Engineer: The target is a CHRD domain-containing protein from an Acidobacteriota bacterium.

Target sequence: MKFPSTMLGFVAAIALSSAAAQAQEPLGPKNNYITVTASPGLVNFALKPSGISPGSAPVSITTTWQIENGAPQVTLYAYFSNPAAALSSVSGGQIPSSKVSGQVGAGPFSPFTGVGPFSAGSSLAIFKQKVKGDKKVTRTDTLDLQIDTAGLNLSPGTYTGVLRIQAQAL

Starting nanobody: QVQLVESGGGLVQPGGSLRLSCAASRSVSSMISVGWYRQAPGKERESVASHILGRSPEYADSVKGRFTISRDNAKNTVYLQMNSLKPEDTAVYYCTTFDMDEERPSWGQGTQVTVSS

Computed backbone of the complex, before any changes:
């Protein structure tokens, strides 16, 4: 499918979807839990035809847990389900996860090419934290996103994808 | 899986107006991306209008100032208001969205718009 020469916007949106998972075994008796939320629920991009475009806002990710027995650490990942098409357009254009990068806190921007938690080659680790004691823990992490369209030869239009935020107590 | 059903097409004279409707099976207030595409006979499908939540609507240059995309949360419907229609606007018009569950674009069946004397 091919767009005509008249210009429509060149934009993208990434929706945030969060979930938490525990180890395959129960975490123990009462009050063992892990939750994660992300805000905003959507990050917009004004895409360059070629080059790096930053997201409209940083994502604030809040992870809360209370784990009495079992899991030695809590890990947080952000990932795309399909590394070949982290974002896609109705006209068939695709942006691979390797062209999306995330900056955790004050760290470097790194592409979404990591293998955890699901071995897809489309993730970025946000944190890994040893479980200490049995008290409730809450932490907030910041994720800034950017998209590099260099070399992709994309048609203008609207590109949309889902970034999944996965917390695990393993 | 989101379902989209277009309506409101028909025959109209040049200079006339039509409003296309797209009924959605999901809340339009939570649909991240909605849009309208069109395909004229013998031509490739082209984007006409799009709206991503949190941004201003975007339009093809050929329809800018004449067409307006909007959402009606109460009726769970996406609209394309088409004013000052021209013969070159004749096409099948498709409503589109990004299906969050399937993680891919979804299309309606299309509605015919014919602008002719």
């Amino acid at each position: 499918m091919k767009f005509p020469s008249t210009m429509l916007g060149f934009v993208a949106a990434i929706a945030l979807s969060s979930a938490a998972a525990q180890a395959q075994e129960p975490l123990g008796p009462k009050n063992n839990y892990i939750t994660v939320t992300a805000s905003p629920g959507l990050v917009n991009f004004a895409l360059k035809p070629s080059g790096i475009s930053p997201g409209s806002a940083p994502v604030s990710i809040t992870t809360t847990w209370q784990i009495e027995n079992g899991a030695p650490q809590v890990t947080l990942y952000a990932y795309f389900s399909n590394p070949a098409a982290a974002l896609s357009s109705v006209s068939g254009g695709q942006i691979p996860s390797s062209k999306v990068s995330g900056q955790v806190g004050a760290g470097p921007f790194s592409p979404f090419t990591g293998v955890g938690p699901f071995s897809a080659g489309s993730s970025l680790a946000i944190f890994k934290q040893k479980v200490k004691g049995d008290k409730k823990v809450t932490r907030t992490d910041t994720l800034d996103l950017q998209i590099d369209t260099a070399g992709l030869n994309l048609s203008p239009g609207t590109y949309t994808g889902v970034l999944r935020i996965q917390a695990q107590a393993l | 899986q989101v379902q989209l059903v277009e309506s409101g097409g028909g025959l109209v004279q040049p200079g006339g107006s039509l409003r296309l409707s797209c009924a959605a099976s999901r809340s339009v207030s939570s649909m991240i991306s909605v849009g309208w595409y069109r395909q004229a006979p013998g031509k490739e499908r082209e984007s006409v209008a799009s709206h991503i939540l949190g941004r201003s609507p975007e339009y093809a240059d050929s329809v800018k100032g004449r067409f307006t995309i909007s959402r009606d949360n109460a009726k769970n419907t996406v609209y394309l208001q088409m004013n000052s229609l021209k013969p070159e606007d004749t096409a099948v018009y498709y409503c589109t969205t990004f299906d969050m569950d399937e993680e891919r674009p979804s299309w309606g069946q299309g509605t015919q718009v014919t602008v002719s004397s």

Analyst: All structures and interface effects here are computed predictions, not measurements.

Engineer: What do the binder mutations Ile52Leu in CDR2 and Met100Phe in CDR3 do?

Analyst: They are predicted to destabilize the complex, so the starting design remains the running best. Ile52 rests against target Val11, Ala13 and Thr158, and Met100 against target Ala15 and Val162. Both replacements stay hydrophobic, which suggests a problem of shape, but the mutant cannot be placed reliably enough to tell.

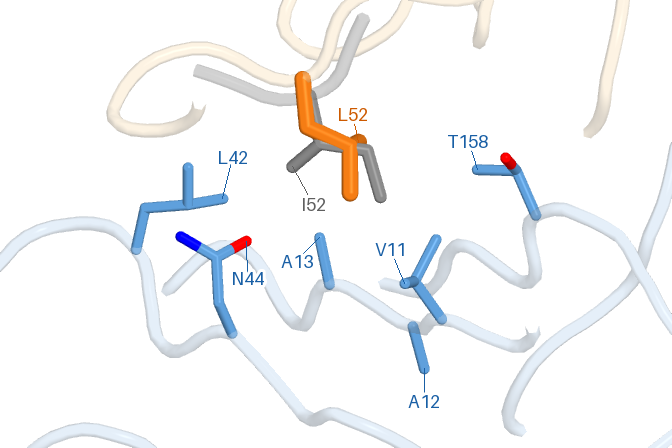
Ile52Leu near target Val11, Ala13 and Thr158, with the old side chain gray, the new one orange and target residues blue. The close-ups each come from a single predicted structure, whose polar contacts are dashed; the text goes by what most predictions agree on, which may be fewer bonds.

Engineer: What about Glu58Trp in CDR2 with Glu103Val in CDR3?

Analyst: Predicted affinity is far lower, with no dependable binding geometry. Glu58 only grazes the target, but Glu103 hydrogen-bonds to target Ser81, lies against Val162 and forms a salt bridge with Arg164. Valine cannot supply those polar interactions, a likely cost, though the tryptophan may contribute.

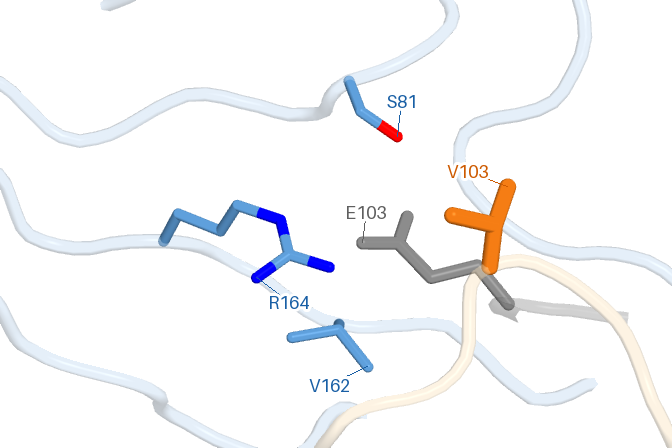
Glu103Val beside target Ser81, Val162 and Arg164.

Engineer: And Ser33Thr in CDR1 with Arg55Ser in CDR2?

Analyst: A large predicted gain makes this the running best. Where Ser33 hardly reaches the target, Thr33 nestles against its Thr158 and hydrogen-bonds to its Thr160, so the added methyl may both fill space and orient the hydroxyl. Ser55 gives up the arginine's packing against target Val11 and Asn44, and binder Trp107 loses contact with target Val90. Neither mutation can take the credit alone.

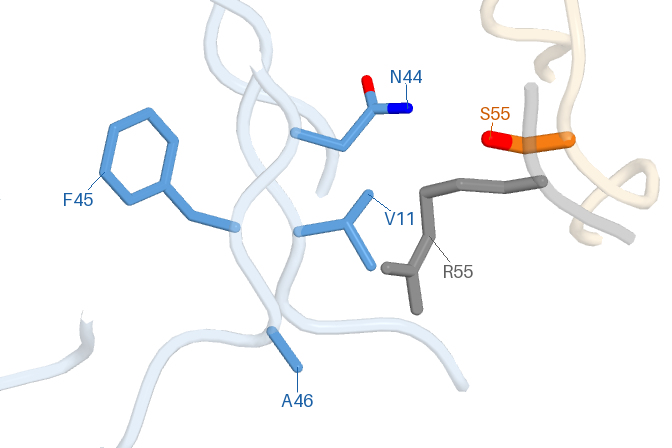
Arg55Ser with target Val11 and Asn44.

Engineer: How do Ser50Thr and Tyr59Phe, both in CDR2, fare?

Analyst: The predicted effect is negative. Ser50 hydrogen-bonds to target Thr158, whereas Thr50 only brushes it despite keeping a hydroxyl. Position 59 stays peripheral, near target Leu8. Binder Ile52 also loses its packing against target Ala13, and these losses may outweigh Trp107 regaining target Val90.

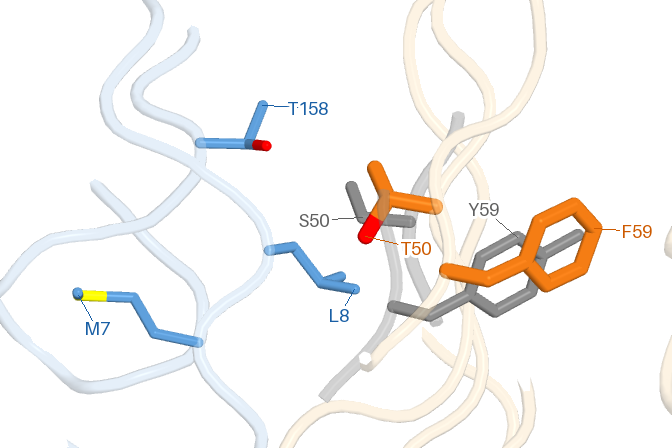
Ser50Thr and Tyr59Phe near target Met7, Leu8 and Thr158.

Engineer: What happens with Tyr59Trp and, in CDR3, Phe98Tyr?

Analyst: Predicted affinity is about unchanged, and neither is kept. Position 59 still only skims the target. Tyr98 covers target Thr160 and Gly161 as Phe98 does, suggesting that either ring suits this strand. Binder residues 98 and 103 lose their packing against target Val162, while framework Ser47 picks up target Leu8.

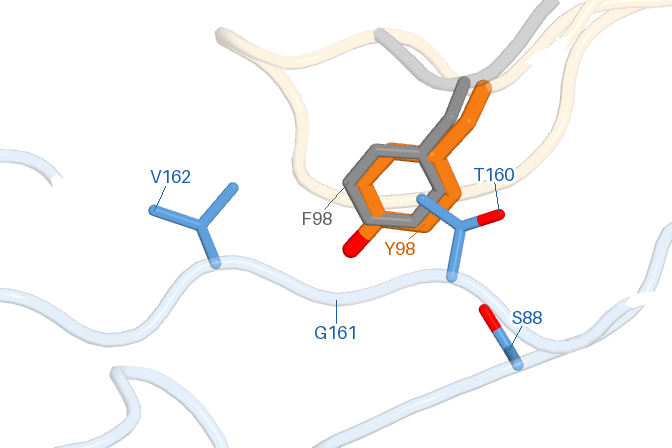
Phe98Tyr with target Thr160, Gly161 and Val162.

Engineer: What about Thr33Arg with Met100Ile?

Analyst: That is a large predicted loss, and the mutant's placement is uncertain. Arginine may be too long for the spot where Thr33 bonds to target Thr160. Isoleucine, branched near the backbone, may fit target Ala15 and Val162 less well than flexible methionine.

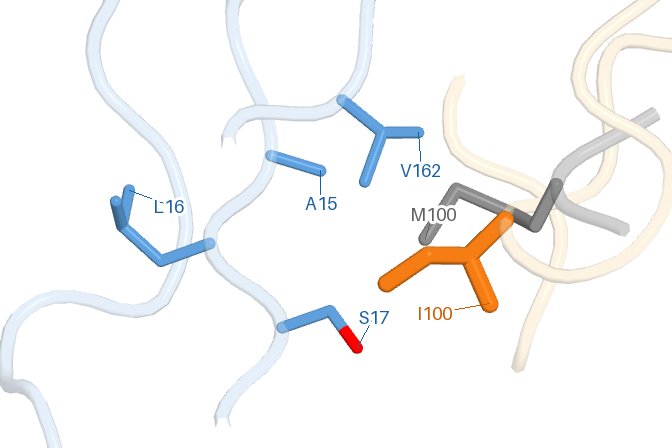
Met100Ile near target Ala15, Ser17 and Val162.

Engineer: And Glu103Ala with Arg104Asp in CDR3?

Analyst: They are predicted to destabilize the complex severely, leaving no trustworthy pose. Arg104 has only glancing contact with target Ser88, so the likelier cause is removing the Glu103 carboxylate that engages target Ser81 and Arg164. The charge reversal at 104 could also disturb the loop.

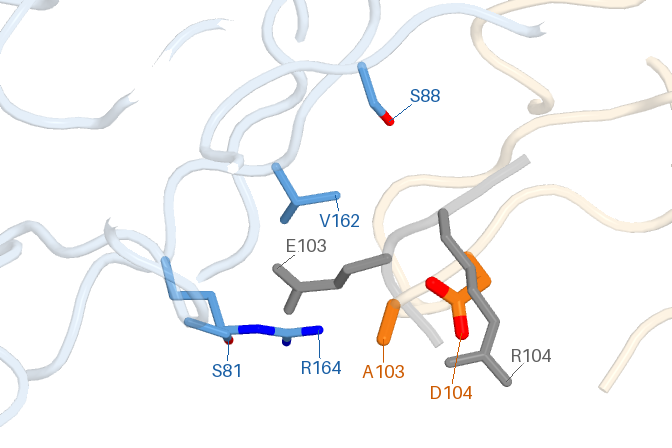
Glu103Ala and Arg104Asp laid onto the earlier pose, with target Ser81, Ser88 and Arg164.

Engineer: What do Ser50Val and Ile52Val do?

Analyst: Predicted affinity is higher, and both join the running best. Val50 trades the hydrogen bond to target Thr158 for packing against Leu8. Position 52 shifts from target Val11, Ala13 and Thr158 to Leu42. In the framework, Ser47 gains target Leu8, and Trp107 meets target Val90 and hydrogen-bonds to its backbone. Binder Ile32 and Met100 lose target Leu42 and Ala15, respectively. The compact valines may let the interface resettle around the target's leucines.

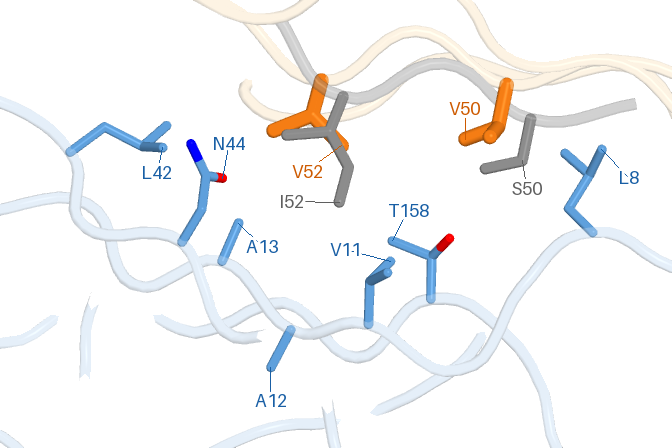
Ile52Val and Ser50Val among target Leu8, Val11, Leu42 and Thr158.

Engineer: How about Gly54Tyr in CDR2 with Asp101Glu in CDR3?

Analyst: The pair is predicted to stabilize the complex and is carried forward. Gly54 has no consistent partner, while Tyr54 lies against target Leu42, plausibly burying more hydrophobic surface. Asp101 grazes target Arg164, Glu101 makes no lasting contact, and neighboring Met100 gains target Ser17. The tyrosine offers the more direct explanation, but its effect is not isolated.

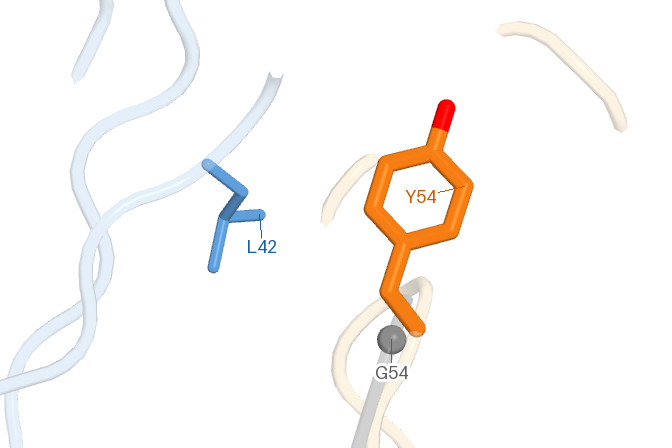
Gly54Tyr beside target Leu42.

Engineer: What follows from Ser55Glu and Phe98Pro?

Analyst: The predicted effect is strongly negative, and the new contacts cannot be established. Ser55 is only marginally in touch with target Asn44, whereas Phe98 covers target Thr160 and Gly161. Proline removes that aromatic face and constrains the backbone, either of which could hurt.

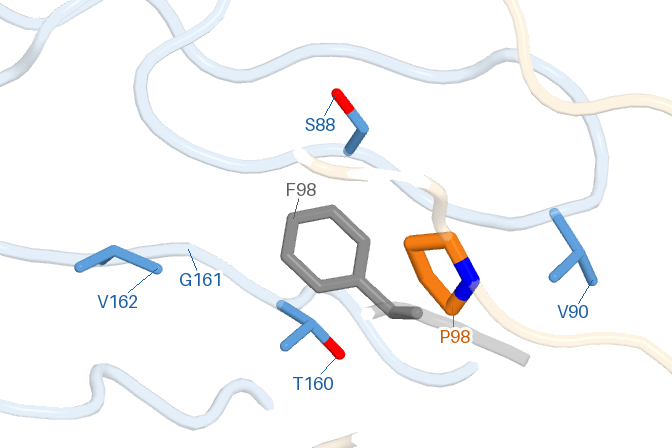
Phe98Pro overlaid on the earlier pose, with target Thr160, Gly161 and Val162.

Engineer: And Ser55Thr with Phe98Ile?

Analyst: Predicted affinity falls sharply, with no reliable pose. The mutation at 55 is conservative and peripheral, so suspicion falls on 98. Target Gly161 has no side chain, and a flat ring may lie over it in a way that branched isoleucine cannot, even though both are hydrophobic.

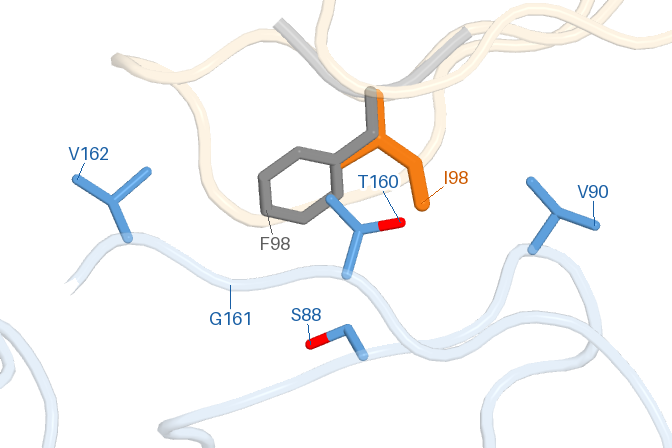
Phe98Ile placed on the earlier pose, near target Thr160 and Gly161.

Engineer: What about Phe98Gly with Pro105Leu, also in CDR3?

Analyst: They bring a large predicted loss, and the binding arrangement is unresolved. Glycine leaves no side chain to cover target Thr160 and Gly161. Pro105 sits against target Ser88 and Val90, so replacing both residues may cost packing as well as loop rigidity.

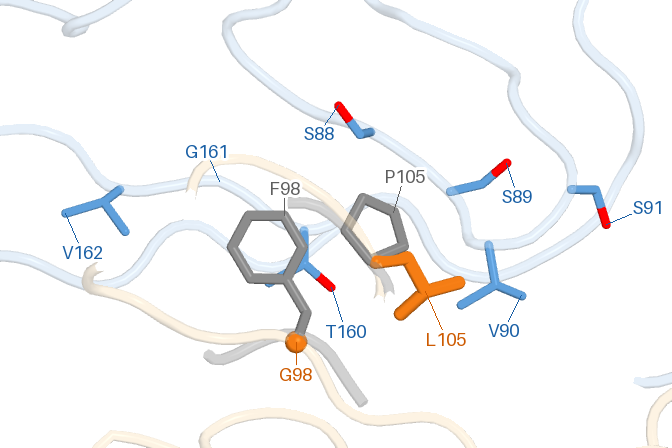
Pro105Leu and Phe98Gly on the earlier pose, with target Ser88, Val90, Thr160 and Gly161.

Engineer: How does Phe98Gly do with Val52Ser?

Analyst: This mutant is predicted to destabilize the complex greatly and has no convincing placement. Besides the missing ring, a polar serine replaces the valine facing target Leu42, so hydrophobic contact probably suffers in both loops.

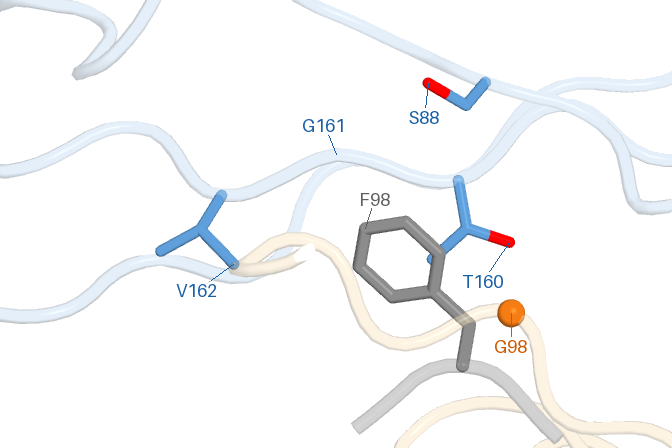
Phe98Gly superimposed on the earlier pose, beside target Thr160 and Gly161.

Engineer: What do Tyr59Trp and Glu103Trp give?

Analyst: Much lower predicted affinity, without a dependable structure. Tyr59 only brushes target Leu8, and tryptophan there appears tolerated alongside Phe98Tyr. That points toward 103, where a bulky neutral ring cannot replace the salt bridge to target Arg164.

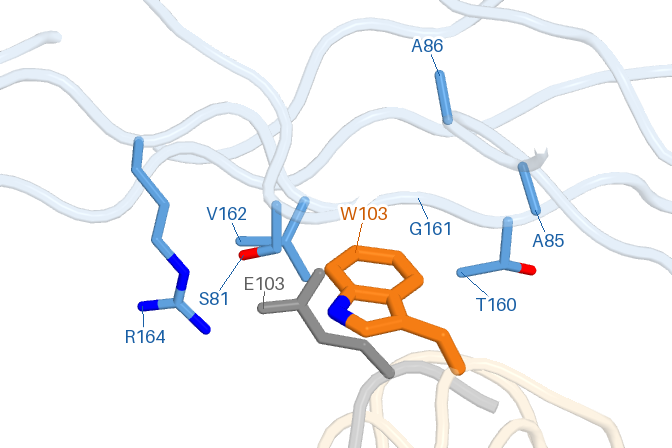
Glu103Trp laid onto the earlier pose, with target Ser81, Val162 and Arg164.

Engineer: And Thr33Arg with Leu53Trp in CDR2?

Analyst: The predicted loss is large, and the mutant's contacts are uncertain. Arginine again replaces the hydroxyl that bonds to target Thr160, a plausible shared cause. Leu53 only skims target Leu42, but tryptophan could crowd that area.

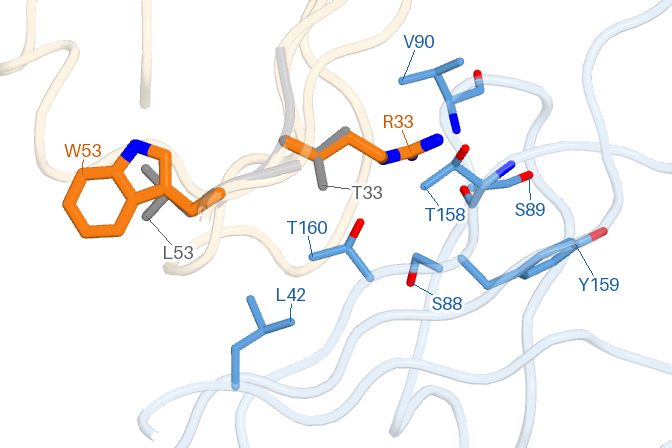
Thr33Arg and Leu53Trp on the earlier pose, near target Leu42, Thr158 and Thr160.

Engineer: Which design is best overall?

Analyst: The one carrying Ser33Thr, Arg55Ser, Ser50Val, Ile52Val, Gly54Tyr and Asp101Glu. Its predicted affinity is far higher than the starting design's, and its interface is modelled with confidence.

Final sequence: QVQLVESGGGLVQPGGSLRLSCAASRSVSSMITVGWYRQAPGKERESVAVHVLYSSPEYADSVKGRFTISRDNAKNTVYLQMNSLKPEDTAVYYCTTFDMEEERPSWGQGTQVTVSS

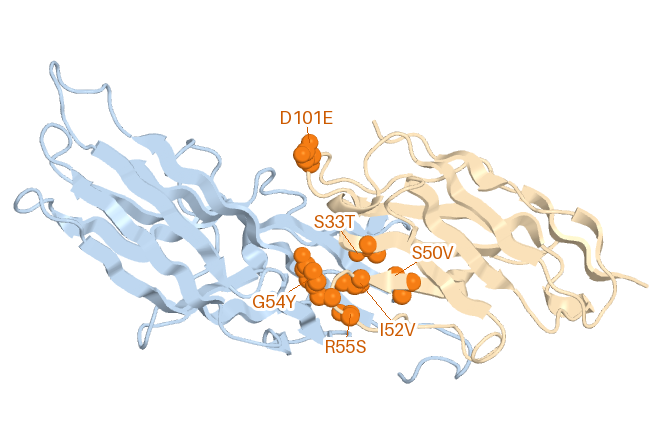
The whole final complex, with the target pale blue, the binder pale orange and side chains that differ from the start as orange spheres.

Engineer: What does this target want from a binder?

Analyst: The predictions favor a close match to the target strand running from Thr160 to Arg164. On the binder, that means a small hydroxyl-bearing threonine at 33, a flat aromatic ring at 98 and a glutamate at 103, with Ile32 and Met100 packing alongside.

They also favor covering the hydrophobic residues nearby. Binder Val50 and Ser47 meet target Leu8, and binder Val52 and Tyr54 meet target Leu42. Target Val90 is surrounded by binder Tyr37, Thr96, Pro105 and Trp107, so the framework takes part too.

They disfavor arginine at 33, nonaromatic residues at 98 and losing the carboxylate at 103. Because every mutation comes paired with another, these preferences are inferences, firmest where the same kind of change accompanies a predicted loss with different partners.